# Mutating a nanobody against phosphoribosylglycinamide formyltransferase

A glutamate juts from a helix of the target, phosphoribosylglycinamide formyltransferase from Bacillales, and hydrogen-bonds to the backbone of the starting nanobody's CDR2 loop. CDR1 rests on the same helix, while CDR3 covers a largely hydrophobic patch beside it.

Target sequence: METERLITTDKGLRLLARIRTICMALPETEEKIDGFGHTSFRVQDKPYVMMGQTGDVANLHLKTDKETQSLLLAREDDAYRMTPYIGRHGWVTAVHADPDADAAVWYELTELITEAYLRTAPKRLRNSFLRS

Starting nanobody: QVQLVESGGGLVQAGGSLRLSCAASRRSSVILYMAWFRQAPGKEREFVAKIFFFIGLKTYGDSVKGRFTISRDKGKNTVYLQMDSLKPEDTAVYYCAALVPSFEGSEPHFEWYWGQGTQVTVSS

Computed backbone of the complex, before any changes:
């Protein structure tokens, strides 16, 4: 992974704002800038979504499991790639994430973000979320 | 607002099969995924299976992997749970659930909708 840094471009900030709306709707999510400059969305201080910028391109990283990762990487449209360094832990980078993407892309990303949260959250929060 | 109606439950002998259906009303609502849960008397509700509508993933609880299959009818807002190789331990009320996002209006949130449940009884 080339050095990622804080998102500063207008397009990247619009993407971040939409991702924030999804993540902050999930209970006890906190937004933090990590030690590498990534904007992270965390539950119980464990990240499930991370964003950074390489050059002028904002990147969206999503935590998955190995089975989900394999399916996403096998897609013919190349919409996901393995995240450098942490991809061995089930992370993918969503290449098609764009603030102006159509609704189907955004519902797909929302599905993956919700699953990332549920996989990362402690049992108490998973159970509470399912009852709500 | 989404209403969910389960059907297909009943009594079956161990080793047998059943197919549950869950129909969702209100076609204007976007459903992210639908899931099956079950609850036996005196036990906590247990995740059984879910299907993601857009990404196409299916996931299963450990106790049912290899025996149960979740699927959907693309044209009918309906999900199915095919239950094979049934055991007495599968006896429970089976509930259908749907996750619906709301990012319109004043507060973004996710809402769960639940059916009333269908009884599955597996005899020895």
């Amino acid at each position: 992974m080339e050095t990622e840094r804080l998102i500063t471009t207008d397009k990247g900030l619009r993407l971040l704002a939409r991702i924030r709306t999804i993540c902050m709707a999930l209970p006890e999510t906190e937004e933090k800038i990590d030690g590498f400059g990534h904007t992270s969305f965390r539950v119980q201080d464990k990240p499930y979504v991370m964003m950074g910028q390489t050059g002028d391109v904002a990147n969206l990283h999503l935590k998955t499991d190995k089975e989900t990762q394999s399916l996403l990487l096998a897609r013919e449209d190349d919409a996901y790639r393995m995240t450098p360094y942490i991809g061995r832990h089930g992370w993918v980078t969503a290449v098609h994430a764009d603030p102006d993407a159509d609704a189907a892309v955004w519902y797909e990303l929302t599905e993956l973000i919700t699953e990332a949260y549920l996989r990362t959250a402690p049992k108490r929060l998973r159970n509470s979320f399912l009852r709500s | 607002q989404v209403q969910l109606v389960e059907s297909g439950g009943g009594l079956v002998q161990a080793g047998g099969s059943l197919r549950l259906s869950c129909a969702a009303s209100r076609r204007s609502s976007v459903i992210l995924y639908m899931a099956w849960f079950r609850q036996a008397p005196g036990k906590e509700r247990e995740f059984v299976a879910k299907i993601f509508f857009f990404i196409g993933l299916k996931t299963y609880g450990d106790s049912v992997k290899g025996r149960f299959t979740i699927s959907r009818d693309k044209g009918k807002n309906t999900v199915y749970l095919q239950m094979d190789s049934l055991k007495p331990e599968d006896t429970a009320v089976y509930y259908c659930a749907a996750l619906v996002p709301s990012f319109e209006g004043s507060e973004p949130h996710f809402e769960w909708y639940w059916g009333q449940g269908t009884q599955v009884t597996v005899s020895s």

All structures and outcomes here are a structural model's predictions, plausible but unmeasured. Each mutant is compared with the parent sequence, the best design so far. Numbering runs sequentially along each chain, rather than by an antibody scheme.

## F54N

Is F54N, in CDR2, a neutral change for binding?

Result: No, it is predicted to help. Phe54 lies against target Tyr107, Glu108 and Glu111. Asn54 keeps the backbone hydrogen bond to that glutamate and adds one from its amide, which may suit this acidic surface better than a ring. Although the binder loses contacts with target Leu71 and the Leu130 backbone, F54N is carried forward.

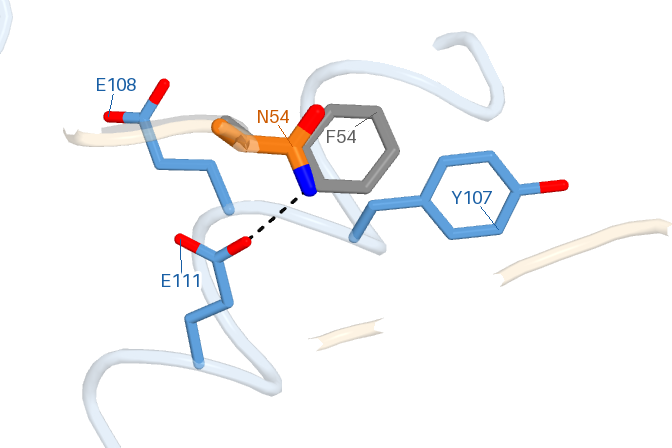
F54N beside target Tyr107, Glu108 and Glu111, with the old side chain gray, the new one orange and target residues blue. Throughout, dashed lines are the polar contacts of just the one model drawn; only those that persist from model to model count as bonds in the text.

## F52H

Does the F52H mutant bind more tightly than the parent sequence?

Result: No, about as tightly in the model. Histidine keeps the ring's contacts with target Glu111 and Glu115 and hydrogen-bonds to the latter. That bond may only repay the cost of displacing water. Phe52 stays.

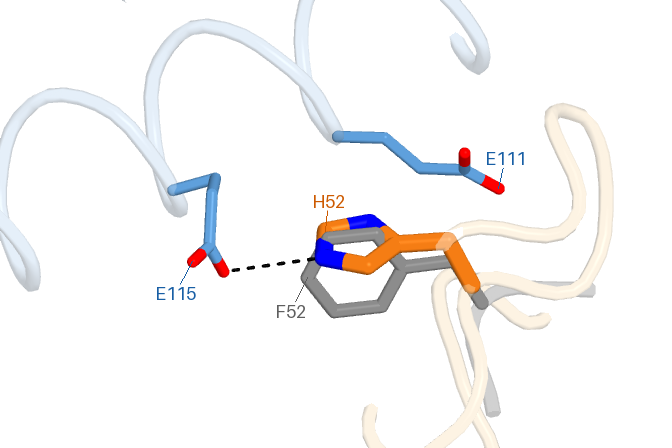
F52H with target Glu111 and Glu115.

## I55L

Suppose I55L is introduced. Is binding predicted to drop?

Result: No, it is predicted to rise. Like isoleucine, leucine touches target Glu108 and Leu112 and bonds to Glu111 through its backbone, but it also nestles against that glutamate, suggesting a better-fitting shape. Binder Leu32 gains contact with target Thr114, while binder Asn54 loses its side-chain hydrogen bond. I55L joins the parent sequence.

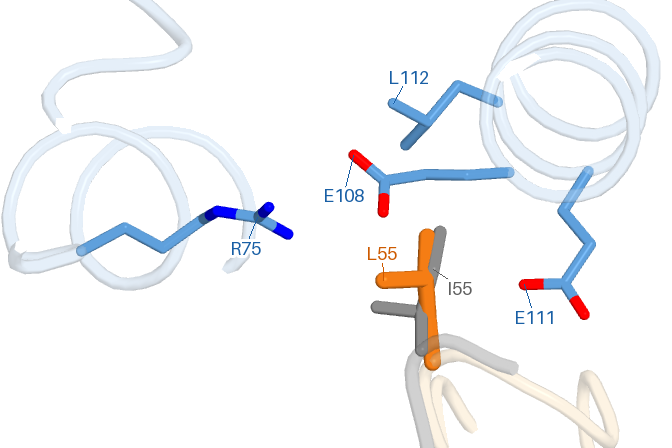
I55L among target Arg75, Glu108, Glu111 and Leu112.

## V30R

Is V30R, in CDR1, enhancing, neutral or detrimental for affinity?

Result: Neutral, as modelled. Arginine leans on target Tyr107 as valine does, and its charge finds no new partner. Val30 remains.

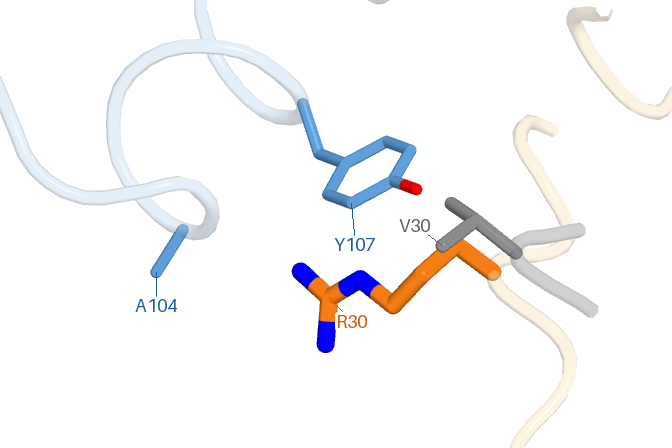
V30R near target Ala104 and Tyr107.

## F110L

Is F110L, in CDR3, neutral as far as binding goes?

Result: No, it is predicted to be highly detrimental. Binder Phe110 covers target Ala25, Leu26, Thr110 and Phe129. With leucine, the model cannot place the nanobody reliably, so hydrophobicity alone seems insufficient here. Phe110 is kept.

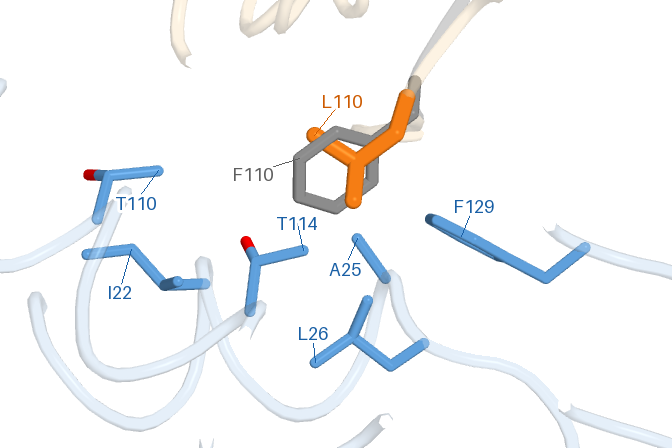
F110L with target Ala25, Leu26, Thr110 and Phe129.

## Y33D

Does Y33D make the nanobody bind more tightly?

Result: No, predicted binding is far weaker. Tyr33 in CDR1 only grazes target Thr114, Leu118, Phe129 and Leu130. Aspartate removes the ring and puts a negative charge near target Glu111 and Glu115, which probably repel it. Nearby contacts also shift, and the mutation is dropped.

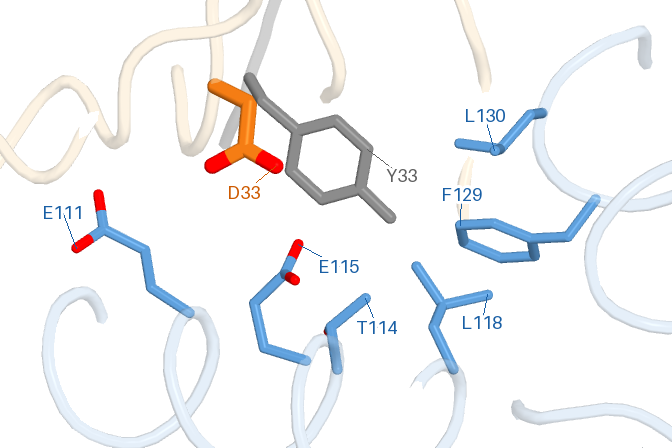
Y33D with target Glu111, Thr114, Glu115 and Leu118.

## V30N

With V30N in place, is binding expected to fall?

Result: No, it is expected to stay level. Asparagine preserves valine's contact with target Tyr107. Binder Asn54 regains its side-chain bond to target Glu111 with no evident benefit, so that bond alone may count for little. Val30 stays.

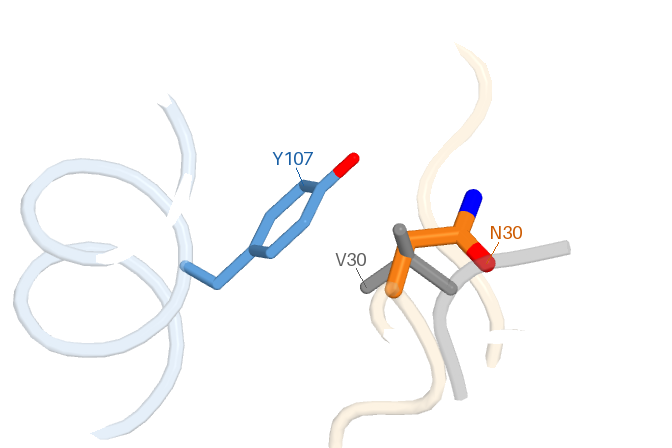
V30N beside target Tyr107.

## F110R

Does F110R enhance affinity, leave it alone or reduce it?

Result: It sharply reduces predicted affinity and is discarded. The phenylalanine's contacts give way to an uncertain binding arrangement. A flexible, charged side chain is presumably a poor match for target Leu26 and Phe129.

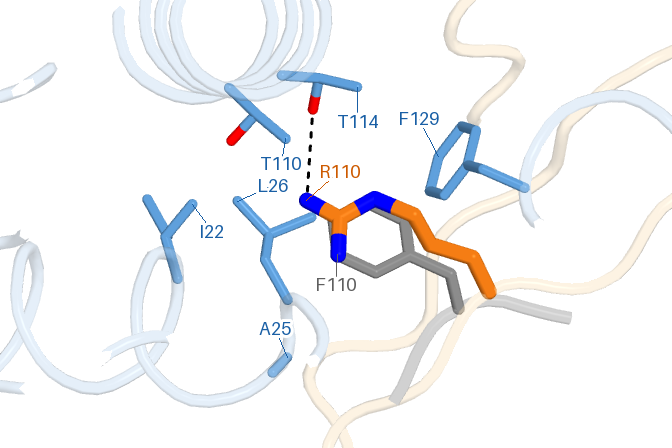
F110R with target Ala25, Leu26, Thr110 and Phe129.

## L32F

Is L32F a neutral swap?

Result: No, the model finds it very damaging. Leu32 fits against target Thr110, Glu111 and Thr114, whereas the mutant yields no dependable complex. The ring may be too bulky so close to the helix, and leucine stays.

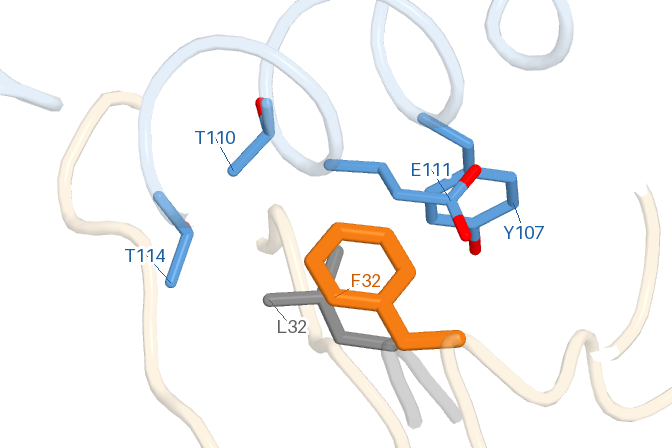
L32F against target Tyr107, Thr110, Glu111 and Thr114.

## Y33K

Does the Y33K mutant hold the target more tightly than the parent sequence?

Result: No, far less tightly by prediction. Tyrosine's light contacts are replaced by a complex too uncertain to interpret. Since either charge fares badly, repulsion cannot be the whole story, and the ring may support the surrounding loops. Tyr33 is retained.

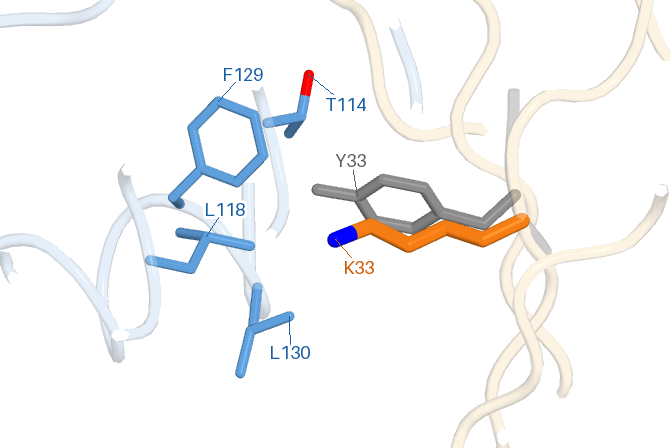
Y33K near target Thr114, Leu118, Phe129 and Leu130.

## L55Y

If L55Y is made, is binding predicted to drop?

Result: Yes, a steep drop is predicted. Leu55 sits among target Glu108, Glu111 and Leu112, but tyrosine leaves the nanobody without a convincing placement. A spot that takes isoleucine and leucine may lack room for a phenol ring. Leu55 remains.

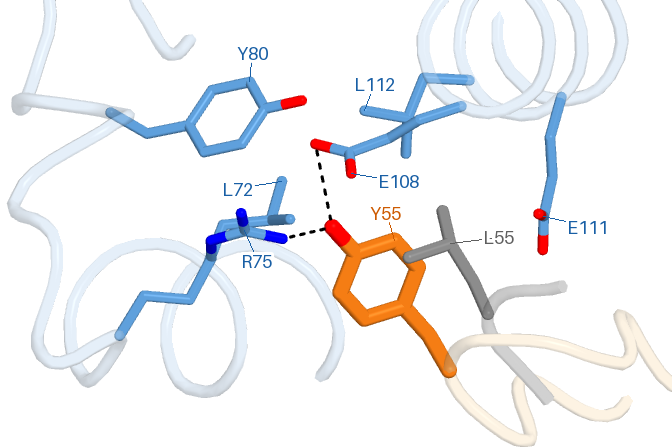
L55Y among target Leu72, Arg75, Tyr80, Glu108, Glu111 and Leu112.

## F53L

How should F53L be classed: enhancing, neutral or detrimental?

Result: Enhancing, according to the model. In the current parent sequence, Phe53 merely brushes target Glu111. Leu53 restores the backbone hydrogen bond seen in the starting design, and neighbouring Phe52 gains contact with target Thr114. The smaller side chain perhaps lets CDR2 settle closer. F53L is carried forward.

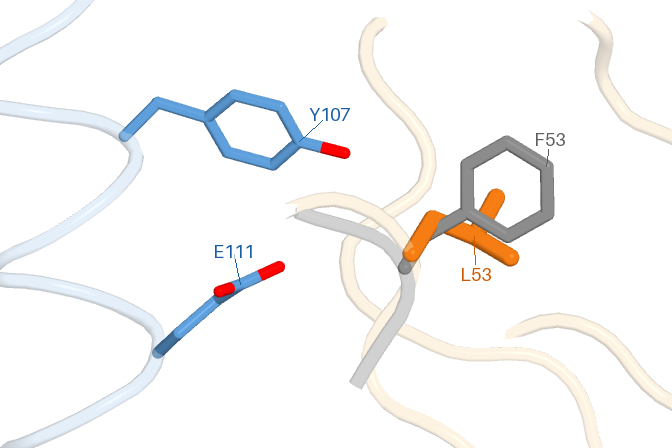
F53L beside target Tyr107 and Glu111.

## E111F

Is E111F, at the nanobody's own Glu111 in CDR3, a neutral change?

Result: No, it is predicted to be very harmful and is dropped. Neither side chain steadily touches the target, yet binder Phe52 and Phe103 lose contact with target Thr114 and Thr21, respectively. The effect is probably indirect, perhaps through loop shape.

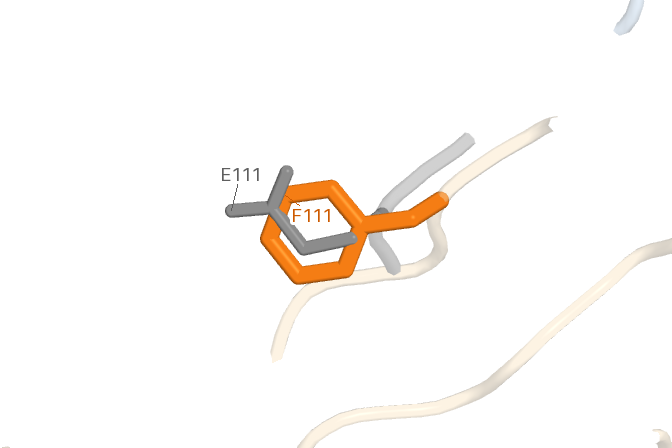
E111F in the nanobody, with no target residue close enough to draw.

## P101L

Does P101L, in CDR3, tighten binding?

Result: No, modelled binding is about the same. Proline has no lasting target contact, while leucine reaches target Tyr107. New CDR2 contacts with target Glu108, Leu71 and Leu72 seem offset by losses at target Thr114 and Leu130 and of binder Ile31's backbone bond to Tyr107. Pro101 stays.

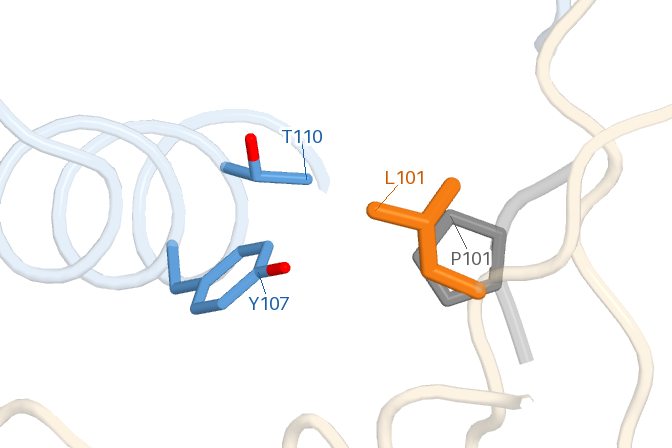
P101L near target Tyr107 and Thr110.

## H109P

Assume H109P is introduced. Is binding expected to weaken?

Result: Yes, it is expected to weaken greatly. His109 skims target Ala25. Proline presses on it more fully, but binder Pro108 loses contact with target Thr21. Consecutive prolines may constrain CDR3 unfavorably, and the mutation is set aside.

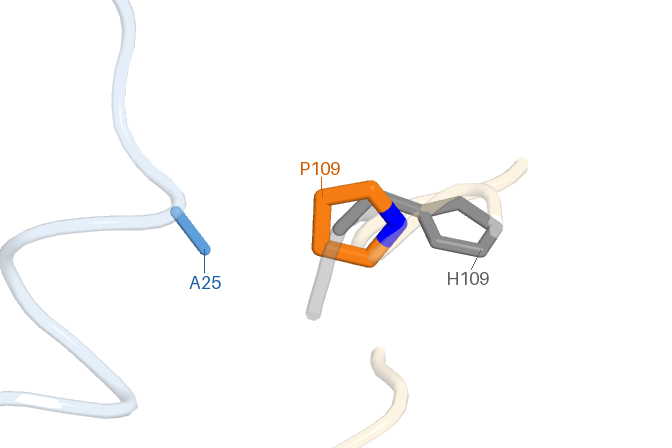
H109P beside target Ala25.

## L32E

Is the effect of L32E enhancing, neutral or detrimental?

Result: Detrimental, in the prediction. Glutamate still touches target Thr110, Glu111 and Thr114, even hydrogen-bonding to Thr114. However, target Tyr107 loses both its contact with this position and its bond to binder Ile31. Tucking a charge against an acidic helix probably costs more than the new bond returns. Leu32 is kept.

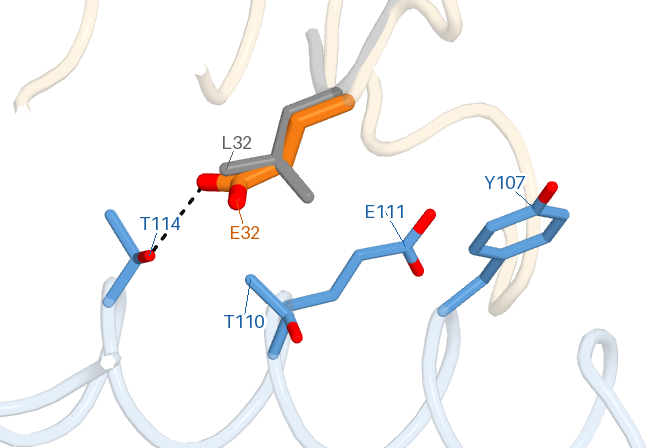
L32E against target Tyr107, Thr110, Glu111 and Thr114.

## H109Y

Is H109Y neutral for binding?

Result: No, it is predicted to be detrimental. Tyrosine, like histidine, makes only glancing contact with target Ala25, so the contacts do not explain the loss. His109 stays.

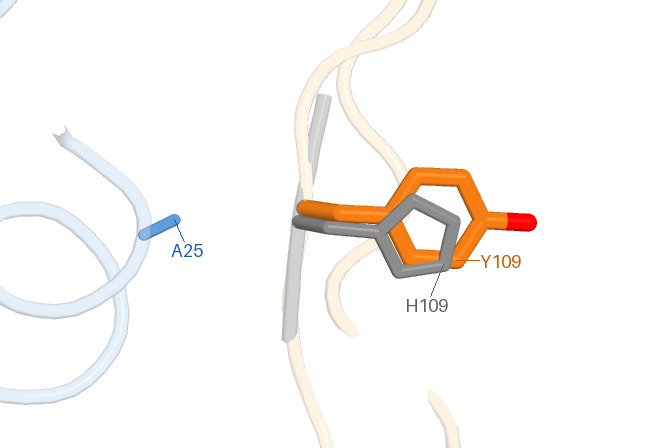
H109Y beside target Ala25.

## What this target wants from a binder

The best design combines F53L, F54N and I55L. It is predicted to bind far better than the starting nanobody, with moderate confidence in the modelled interface.

Final sequence: QVQLVESGGGLVQAGGSLRLSCAASRRSSVILYMAWFRQAPGKEREFVAKIFLNLGLKTYGDSVKGRFTISRDKGKNTVYLQMDSLKPEDTAVYYCAALVPSFEGSEPHFEWYWGQGTQVTVSS

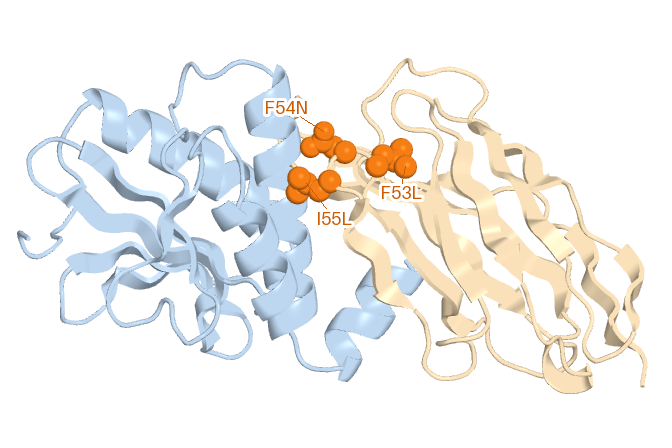
The final complex, with the target pale blue, the binder pale orange and the side chains changed by F53L, F54N and I55L as orange spheres.

The predictions favor a CDR2 whose backbone hydrogen-bonds to target Glu111, with leucine at 53, asparagine at 54 and leucine at 55. Aromatic rings do worse at each of these positions. Alongside them, binder Lys50 forms a salt bridge with target Glu115, and position 32 suits a medium-sized, uncharged leucine against the helix.

On the hydrophobic patch around target Ala25, Leu26 and Phe129, the model prefers phenylalanine at binder position 110 to leucine or arginine. Binder Leu99, Phe103 and Trp112 extend this side of the interface, though no mutation tests them.

Binder positions 30, 52 and 101 tolerate the substitutions tried, without gain. The predictions argue against charge at 33, an acid or a bulky ring at 32, and casual replacement of binder Tyr33, His109 or Glu111, which appear to matter despite making little or no contact with the target.